The starting design is a 118-residue nanobody against a DUF5105 domain-containing protein from Lachnospiraceae.

Target sequence: MKKGKKPVLRKVGITALLLFSAFGLSACKPKYGKNETPVMTTAAANVEINMDFDQIHNDVVENMDPKDYPFVKSLNISGDNSTKMVTVTAEIMDNVSTEALNLFLKNLMENIANEAAIQDFRYTRSTDTEFGSFFKKYGVHYTITRGEETVEDVTVNPGDSFPFQG

Starting design: QVKLEESGGGLVQAGGSLRLSCAASGSIGGIDYMGWFRQAPGKEREFVADINTGTGTKYYADSVKGRFTIYRDNYKNTVYLQMNSLKPEDTAVYYCNAEFVSEDIDYWGQGTQVTVSS

Predicted starting complex, target first:
Amino acid sequence: MKKGKKPVLRKVGITALLLFSAFGLSACKPKYGKNETPVMTTAAANVEINMDFDQIHNDVVENMDPKDYPFVKSLNISGDNSTKMVTVTAEIMDNVSTEALNLFLKNLMENIANEAAIQDFRYTRSTDTEFGSFFKKYGVHYTITRGEETVEDVTVNPGDSFPFQG
Amino acid sequence: QVKLEESGGGLVQAGGSLRLSCAASGSIGGIDYMGWFRQAPGKEREFVADINTGTGTKYYADSVKGRFTIYRDNYKNTVYLQMNSLKPEDTAVYYCNAEFVSEDIDYWGQGTQVTVSS
């Protein structure tokens, strides 16, 4: 499989059933286009795994070095698995350049997608040229404020490009 | 092809420490993430920790945060996993992993056994 999934589940929300059931169940690890299973039910690739957005928030905030983004006064990441939307709110200081804000937003979204991929390995991780595949399934609404002023209020639908592009 | 060679596993008492090493060789240009997974008997292989080779950003499973530290040497071809405060539930075979994201390909080491006795 040239373009497929990893051979092994990273963090498995899905456990392969030992042997159960009909033949064929032994193909539990889908490698890379068609995913098996692990356990359990058969169609591991079809199982939806809900994201733990509190954990994504905590992990992303821990991973991003505050020294690189001293202009960010607050940051909150949440989301809704039923609507497939991530919500980002951030408060920034005065006199932040568009370039600095865009770099922050790019790194933020890269890390959100990376942490989602740790919760569900079927998502790909971000690279320096592409965001991870989590955002093909989840959209993002992000709001950036400066004092009482809203500087950005943007909704990006699943699969659409971010305005700051990565 | 990429070859990954792990070392550093062994038997240790609960509360003890071990350091795993993984050296990568071969066509290693383009590795995006490098790190560790583990598999206990009868369980699925699970993520432990890795590093983005470009940015240096480190990622950890919740179960090891605060106890395990991943880091890379100056030559960028070897990663280490420092495992402190080991618990019996850390007992597993630990596998090194190198990920090429754009090609959606992973490479795996042969595994090194870590056994934590109570």

However plausible they look, the structures and binding effects here are all computed, not measured. Residues are numbered sequentially along each chain, not by an antibody scheme.

The binder sets Tyr33 of CDR1 and Tyr59 of CDR2 against the target helix bearing Asn114, while its Tyr33, Asp50 and Val101 gather around Arg125 in a target loop. From the framework, Phe47 meets target Ile118, and Lys65 pairs with target Asp59 and Glu62.

In CDR2, Asp50 forms a salt bridge with target Arg125, and Lys58 grazes target Asn63. Binder Tyr59 hydrogen-bonds to target Asn111 and Asn114 and lies against Glu115 and Ile118. Does binding survive D50Y/K58R/Y59G intact? No, it is predicted to weaken sharply, and no reliable pose emerges. Losing the salt bridge or the tyrosine could each explain this, but the mutations cannot be judged separately.

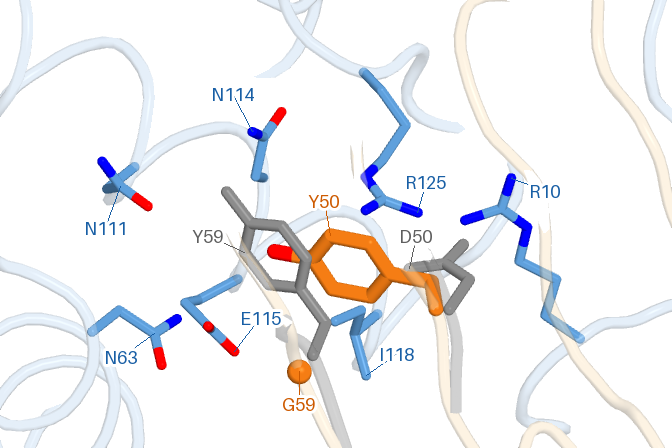
Y59G and D50Y laid onto the earlier pose near target Asn114 and Arg125, with old side chains gray, new ones orange and target residues blue. Throughout, dashed lines are the polar contacts of just the one model drawn; some don't hold up in repeat predictions, and the text doesn't count them.

Val101 in CDR3 rests against target Arg125 and Thr127. Is the V101L variant a stronger binder? No, it is predicted to be far weaker, and it cannot be placed with confidence. Leucine is also hydrophobic but reaches further, so the site may suit only a compact side chain.

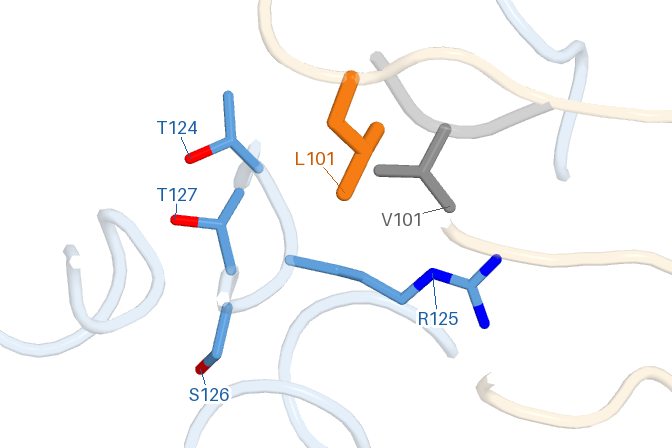
V101L beside target Arg125, Ser126 and Thr127.

Next door, binder Ser102 only brushes target Thr127. Plainly put, does S102Y help or harm? It harms predicted binding badly, leaving the pose uncertain. A bulky ring may crowd the loop, although so faint an original contact explains little.

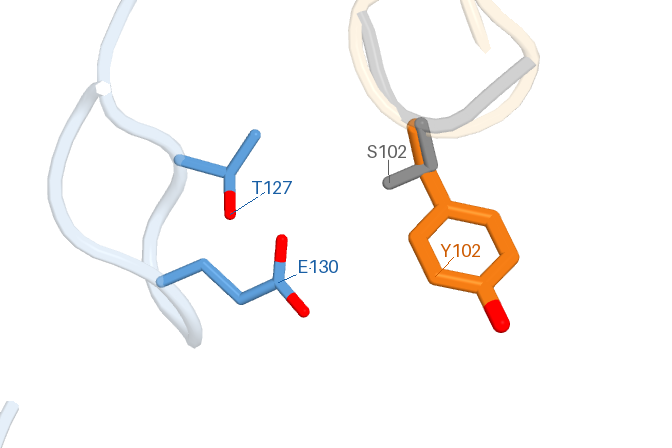
S102Y laid onto the earlier pose near target Thr127 and Glu130.

Binder Tyr33 leans on target Arg125 and hydrogen-bonds to Asn114 and the Ser126 backbone. Y33L/K58T/Y59R replaces it along with the marginal Lys58 and the helix-bound Tyr59. What does this do to binding? It greatly weakens modelled binding, with no trustworthy pose. Removing both tyrosines is the likely cause, though neither is tested alone here.

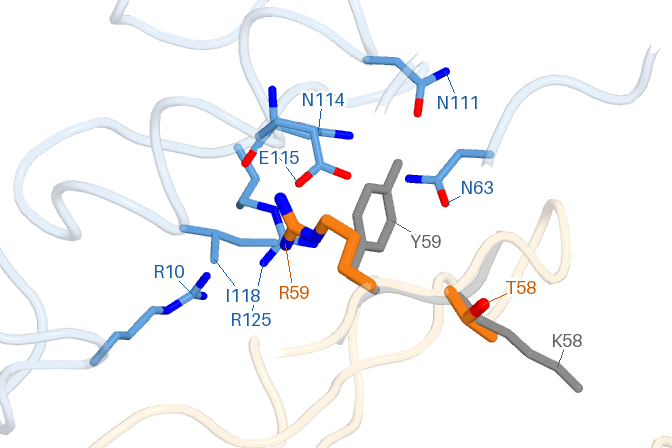
Y59R and K58T laid onto the earlier pose near target Asn63, Asn111 and Asn114.

Y59D/D104S/D106V changes Tyr59 again, plus CDR3 aspartates that skim the target's N-terminal lysines. How would you characterise its impact on the bound state? The computed complex is severely destabilised and has no dependable arrangement. A short, acidic Asp59 on the binder would plausibly cover the helix poorly and repel target Glu115, but the other mutations may contribute.

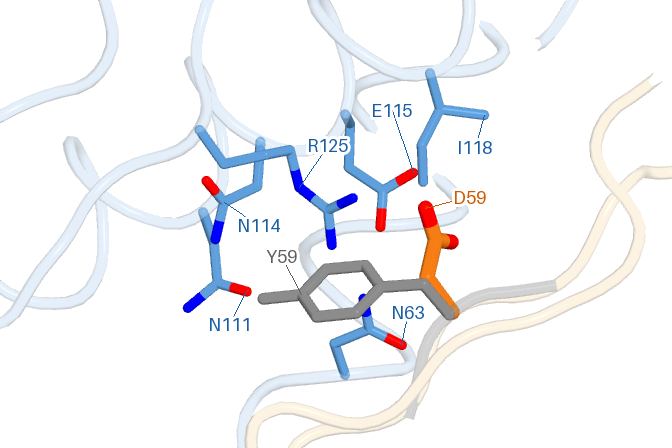
Y59D laid onto the earlier pose near target Asn114, Glu115 and Ile118.

Binder Asp106 in CDR3 makes only glancing contact with target Lys6. Does binding survive D106L alone? No, predicted binding falls steeply, and the binder's placement becomes unreliable. That light contact does not account for so large a loss.

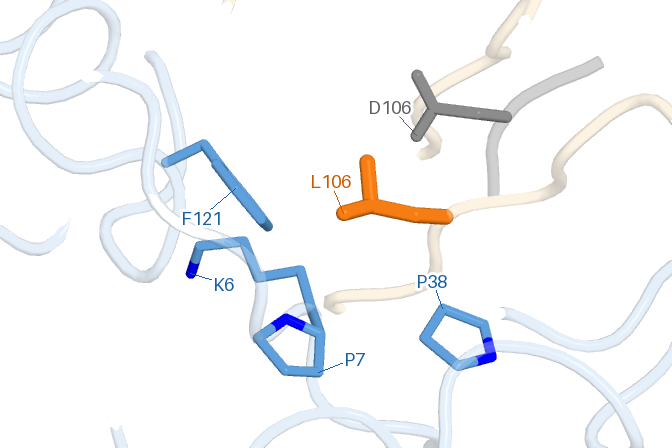
D106L near target Lys6, Pro7 and Phe121.

Y33F keeps the CDR1 ring that meets target Arg125 and removes the hydroxyl directed at Asn114 and Ser126. Is this variant a stronger binder? No, it is expected to be much weaker, and no convincing pose is found. Since only the hydroxyl differs, its hydrogen bonds probably do much to position the binder.

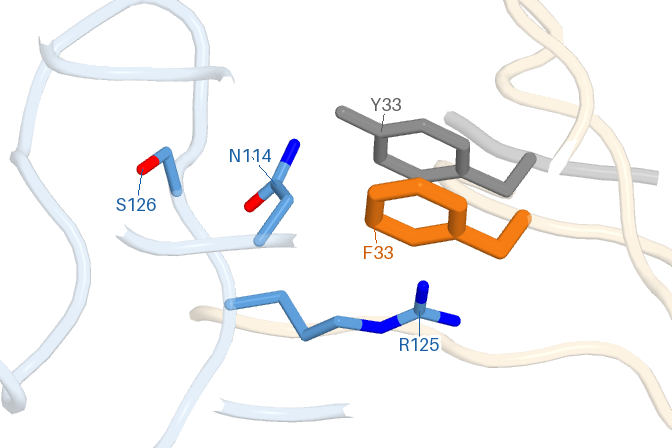
Y33F with target Asn114, Arg125 and Ser126.

Return to binder Asp106, at the edge of target Lys6. Does D106W help or harm? Neither, really: predicted binding is about the same, and the starting design remains the best design so far. The pose shifts, with Trp106 lying against target Lys6 and binder Phe37 gaining target Phe121. These contacts may compensate for losing aspartate in a way that leucine cannot.

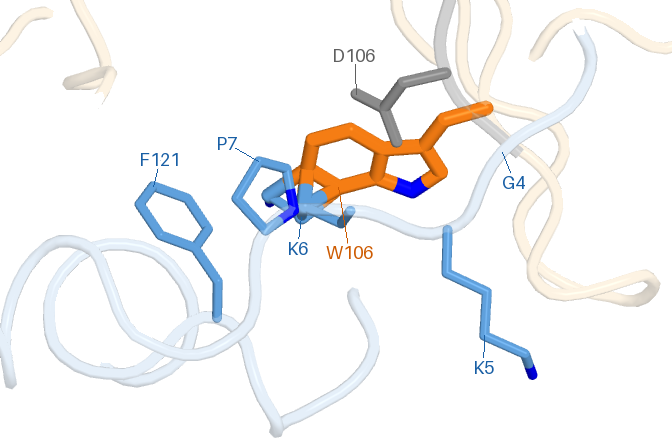
D106W near target Lys6, Pro7 and Phe121.

Glu99 in CDR3 forms salt bridges with target Lys6 and Arg10, Met34 in CDR1 has no lasting contact, and Ser102 grazes target Thr127. What does M34L/E99Y/S102K do to binding? Nothing notable; modelled binding holds steady, and the variant is not kept. In a shifted pose, Tyr99 meets target Arg125, while binder Leu34 and Lys102 find no steady partner. The ring contact may offset the lost salt bridges.

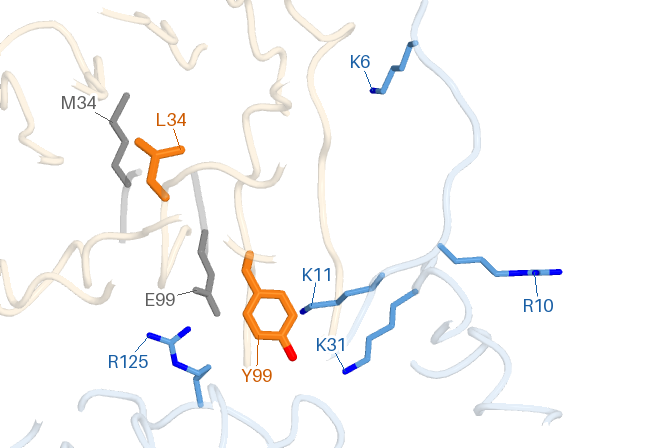
E99Y and M34L with target Lys6, Arg10 and Arg125.

N52K/G54S/E99W replaces that same salt-bridging glutamate, along with Asn52 and Gly54 in CDR2, neither of which consistently reaches the target. How would you characterise the impact on the bound state? It is predicted to be greatly stabilised, and this becomes the best design so far.

As the pose shifts, Lys52 lies against target Thr127 and pairs with Asp128, Ser54 hydrogen-bonds to that same aspartate, and Trp99 settles against target Arg125. A positive charge and a hydroxyl suit an exposed carboxylate, and a broad ring suits arginine's flat charged group. Any of these may contribute, and all three mutations are carried forward.

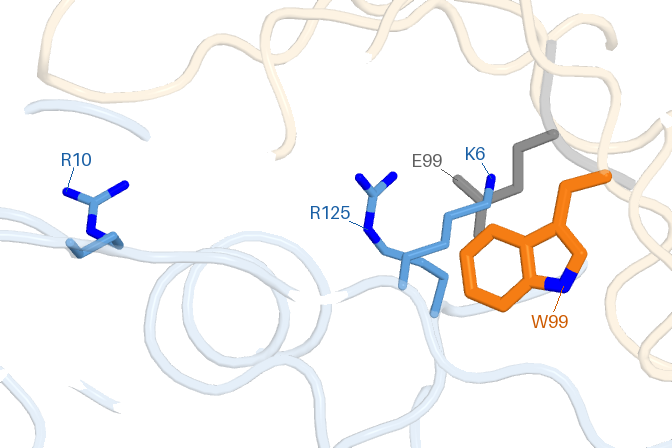
E99W with target Lys6, Arg10 and Arg125.

The binder's new Lys52 touches target Thr127 and Asp128. Does binding survive K52R intact? Yes, and it is predicted to improve, making this the best design so far. In an adjusted pose, Arg52 keeps those contacts, adds a salt bridge to target Glu110 and hydrogen-bonds to the Thr127 backbone. Its wider guanidinium group probably links helix and loop more readily than lysine's amine.

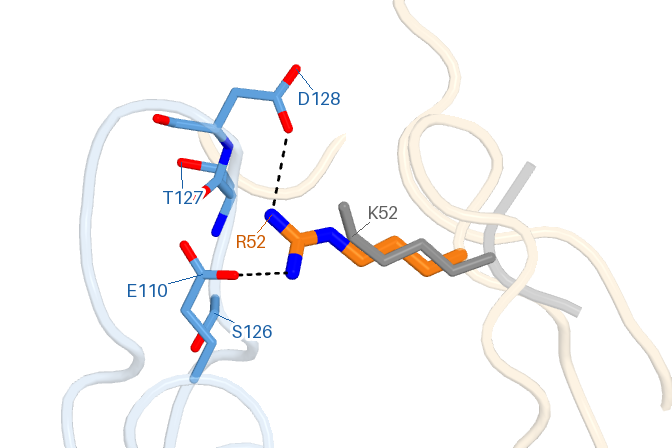
K52R among target Glu110, Thr127 and Asp128.

Ile105 in CDR3 has no persistent target contact. Is the I105H variant a stronger binder? No, it is expected to bind about as well, and isoleucine stays. The pose moves, but histidine finds no regular partner either, suggesting that this side chain adds little to the interface.

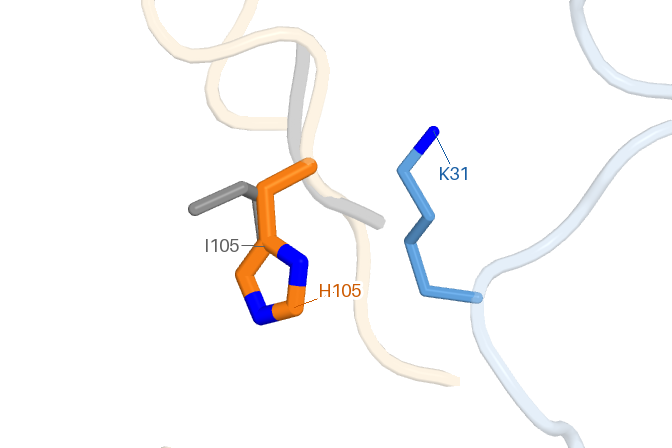
I105H near target Lys31, with the old binder laid onto the new pose.

Thr57 in CDR2 sits against target Asn63. In plain terms, does T57F help or harm? It helps predicted binding, and the mutation joins the best design so far. The binder adopts a different pose, with Phe57 spanning target Asn63, Met64, Asn107 and Asn111. The larger ring seems to cover a surface between helices that threonine cannot fill.

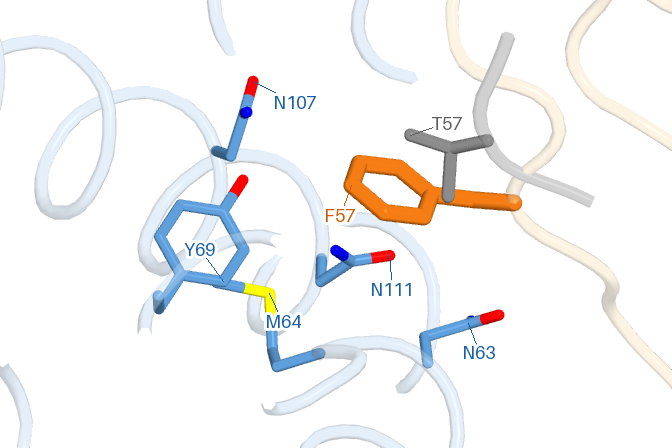
T57F among target Asn63, Met64, Asn107 and Asn111.

Binder Asp50 still pairs with target Arg125. What does D50K do to binding? It weakens computed binding drastically, leaving no credible pose. Reversing the charge probably turns attraction into repulsion, right at the arginine that binder Tyr33 and Trp99 also contact.

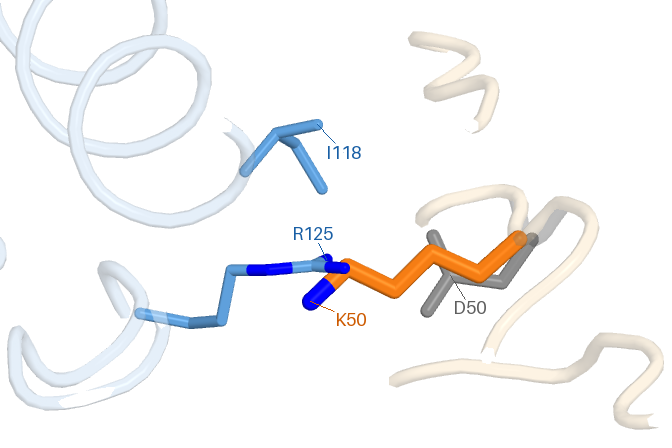
D50K laid onto the earlier pose near target Ile118 and Arg125.

Binder Tyr59 both covers the target helix and hydrogen-bonds to its Asn111 and Asn114. How would you describe the effect of Y59L on the bound state? The modelled complex is strongly destabilised. Leucine still touches target Asn114, Glu115 and Ile118, and even reaches Arg125, but the hydrogen bonds are gone. The pose also shifts, and binder Phe37 and Asp106 lose target Lys31. Hydrophobic contact alone appears insufficient here.

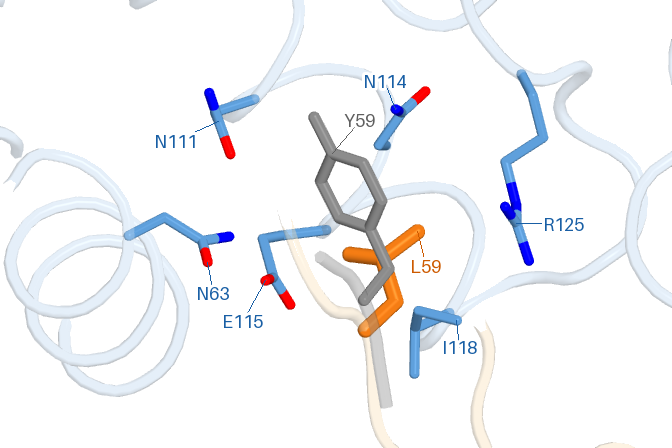
Y59L beside target Asn111, Asn114, Glu115 and Ile118.

Y59R exchanges that same tyrosine, with its bonds to the target asparagines, for a long, positive side chain. Does binding come through intact? No, it is predicted to weaken greatly, with no well-defined pose. Arginine can donate hydrogen bonds and target Glu115 is close, but a flexible chain probably cannot reproduce the fit of a rigid ring tipped with a hydroxyl.

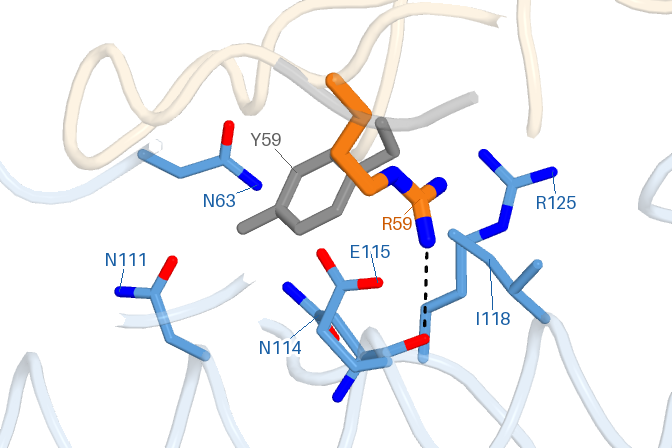
Y59R laid onto the earlier pose near target Asn111, Asn114 and Glu115.

Binder Arg52 bridges target Glu110 and Asp128 and holds Thr127, while lying near the like-charged Lys106. Is the R52L variant a stronger binder? No, it is computed to be far weaker. Leucine merely skims target Glu110 and Asn114. In the shifted pose, binder Tyr59 gains target Arg125, but binder Phe37 loses target Lys31 and Tyr32, and binder Asp32 approaches the similarly acidic target Asp128. Arginine's polar contacts apparently outweigh any repulsion from the lysine.

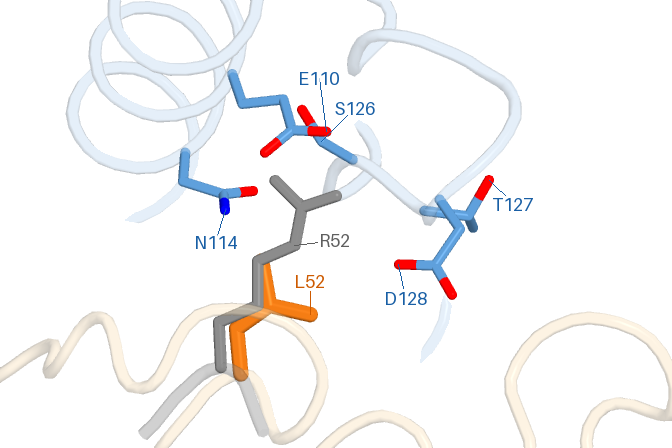
R52L with target Glu110, Asn114, Thr127 and Asp128.

Y33L/F57Y/S102Y alters binder Tyr33 at target Asn114, Arg125 and Ser126, binder Phe57 on the patch around target Met64, and binder Ser102 beside target Thr127. Does it help or harm? It harms predicted binding severely, and the pose is unresolved. Both S102Y and loss of the Tyr33 hydroxyl are damaging alone in the starting design, so this says little about F57Y itself.

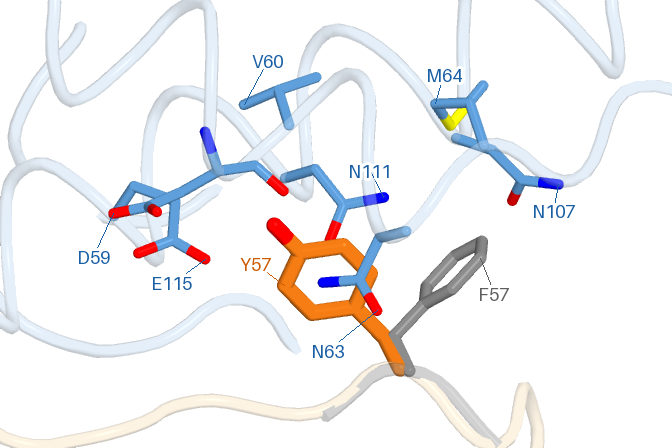
F57Y laid onto the earlier pose near target Asn63, Met64, Asn107 and Asn111.

The best design overall carries N52R/G54S/T57F/E99W. It is predicted to bind far better than the starting design, with a confidently modelled interface.

Final design: QVKLEESGGGLVQAGGSLRLSCAASGSIGGIDYMGWFRQAPGKEREFVADIRTSTGFKYYADSVKGRFTIYRDNYKNTVYLQMNSLKPEDTAVYYCNAWFVSEDIDYWGQGTQVTVSS

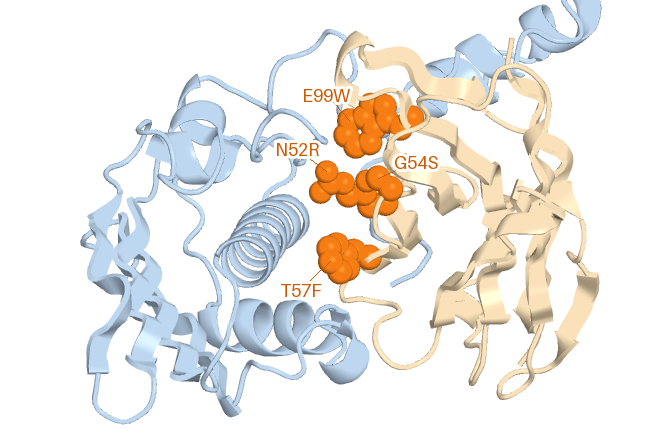
The whole final complex, with the target pale blue, the binder pale orange and side chains that differ from the start as orange spheres.

What, then, does this target want? The predictions favour tyrosines at binder positions 33 and 59, whose rings cover the surface while their hydroxyls bond around target Asn114. At target Arg125 they favour an acidic Asp50, and beside target Thr127 a compact Val101. They also favour Arg52 reaching target Glu110 and Asp128, and Phe57 covering the patch around target Asn63 and Met64. Binder Ser54 and Trp99 fit this picture, although their separate contributions are untested.

The predictions argue against removing either tyrosine's hydrogen bonds, placing a positive charge at binder position 50, putting leucine at 52, 101 or 106, or putting tyrosine at 102. The favoured route is to preserve the existing polar anchors and add complementary charge and aromatic surface around them.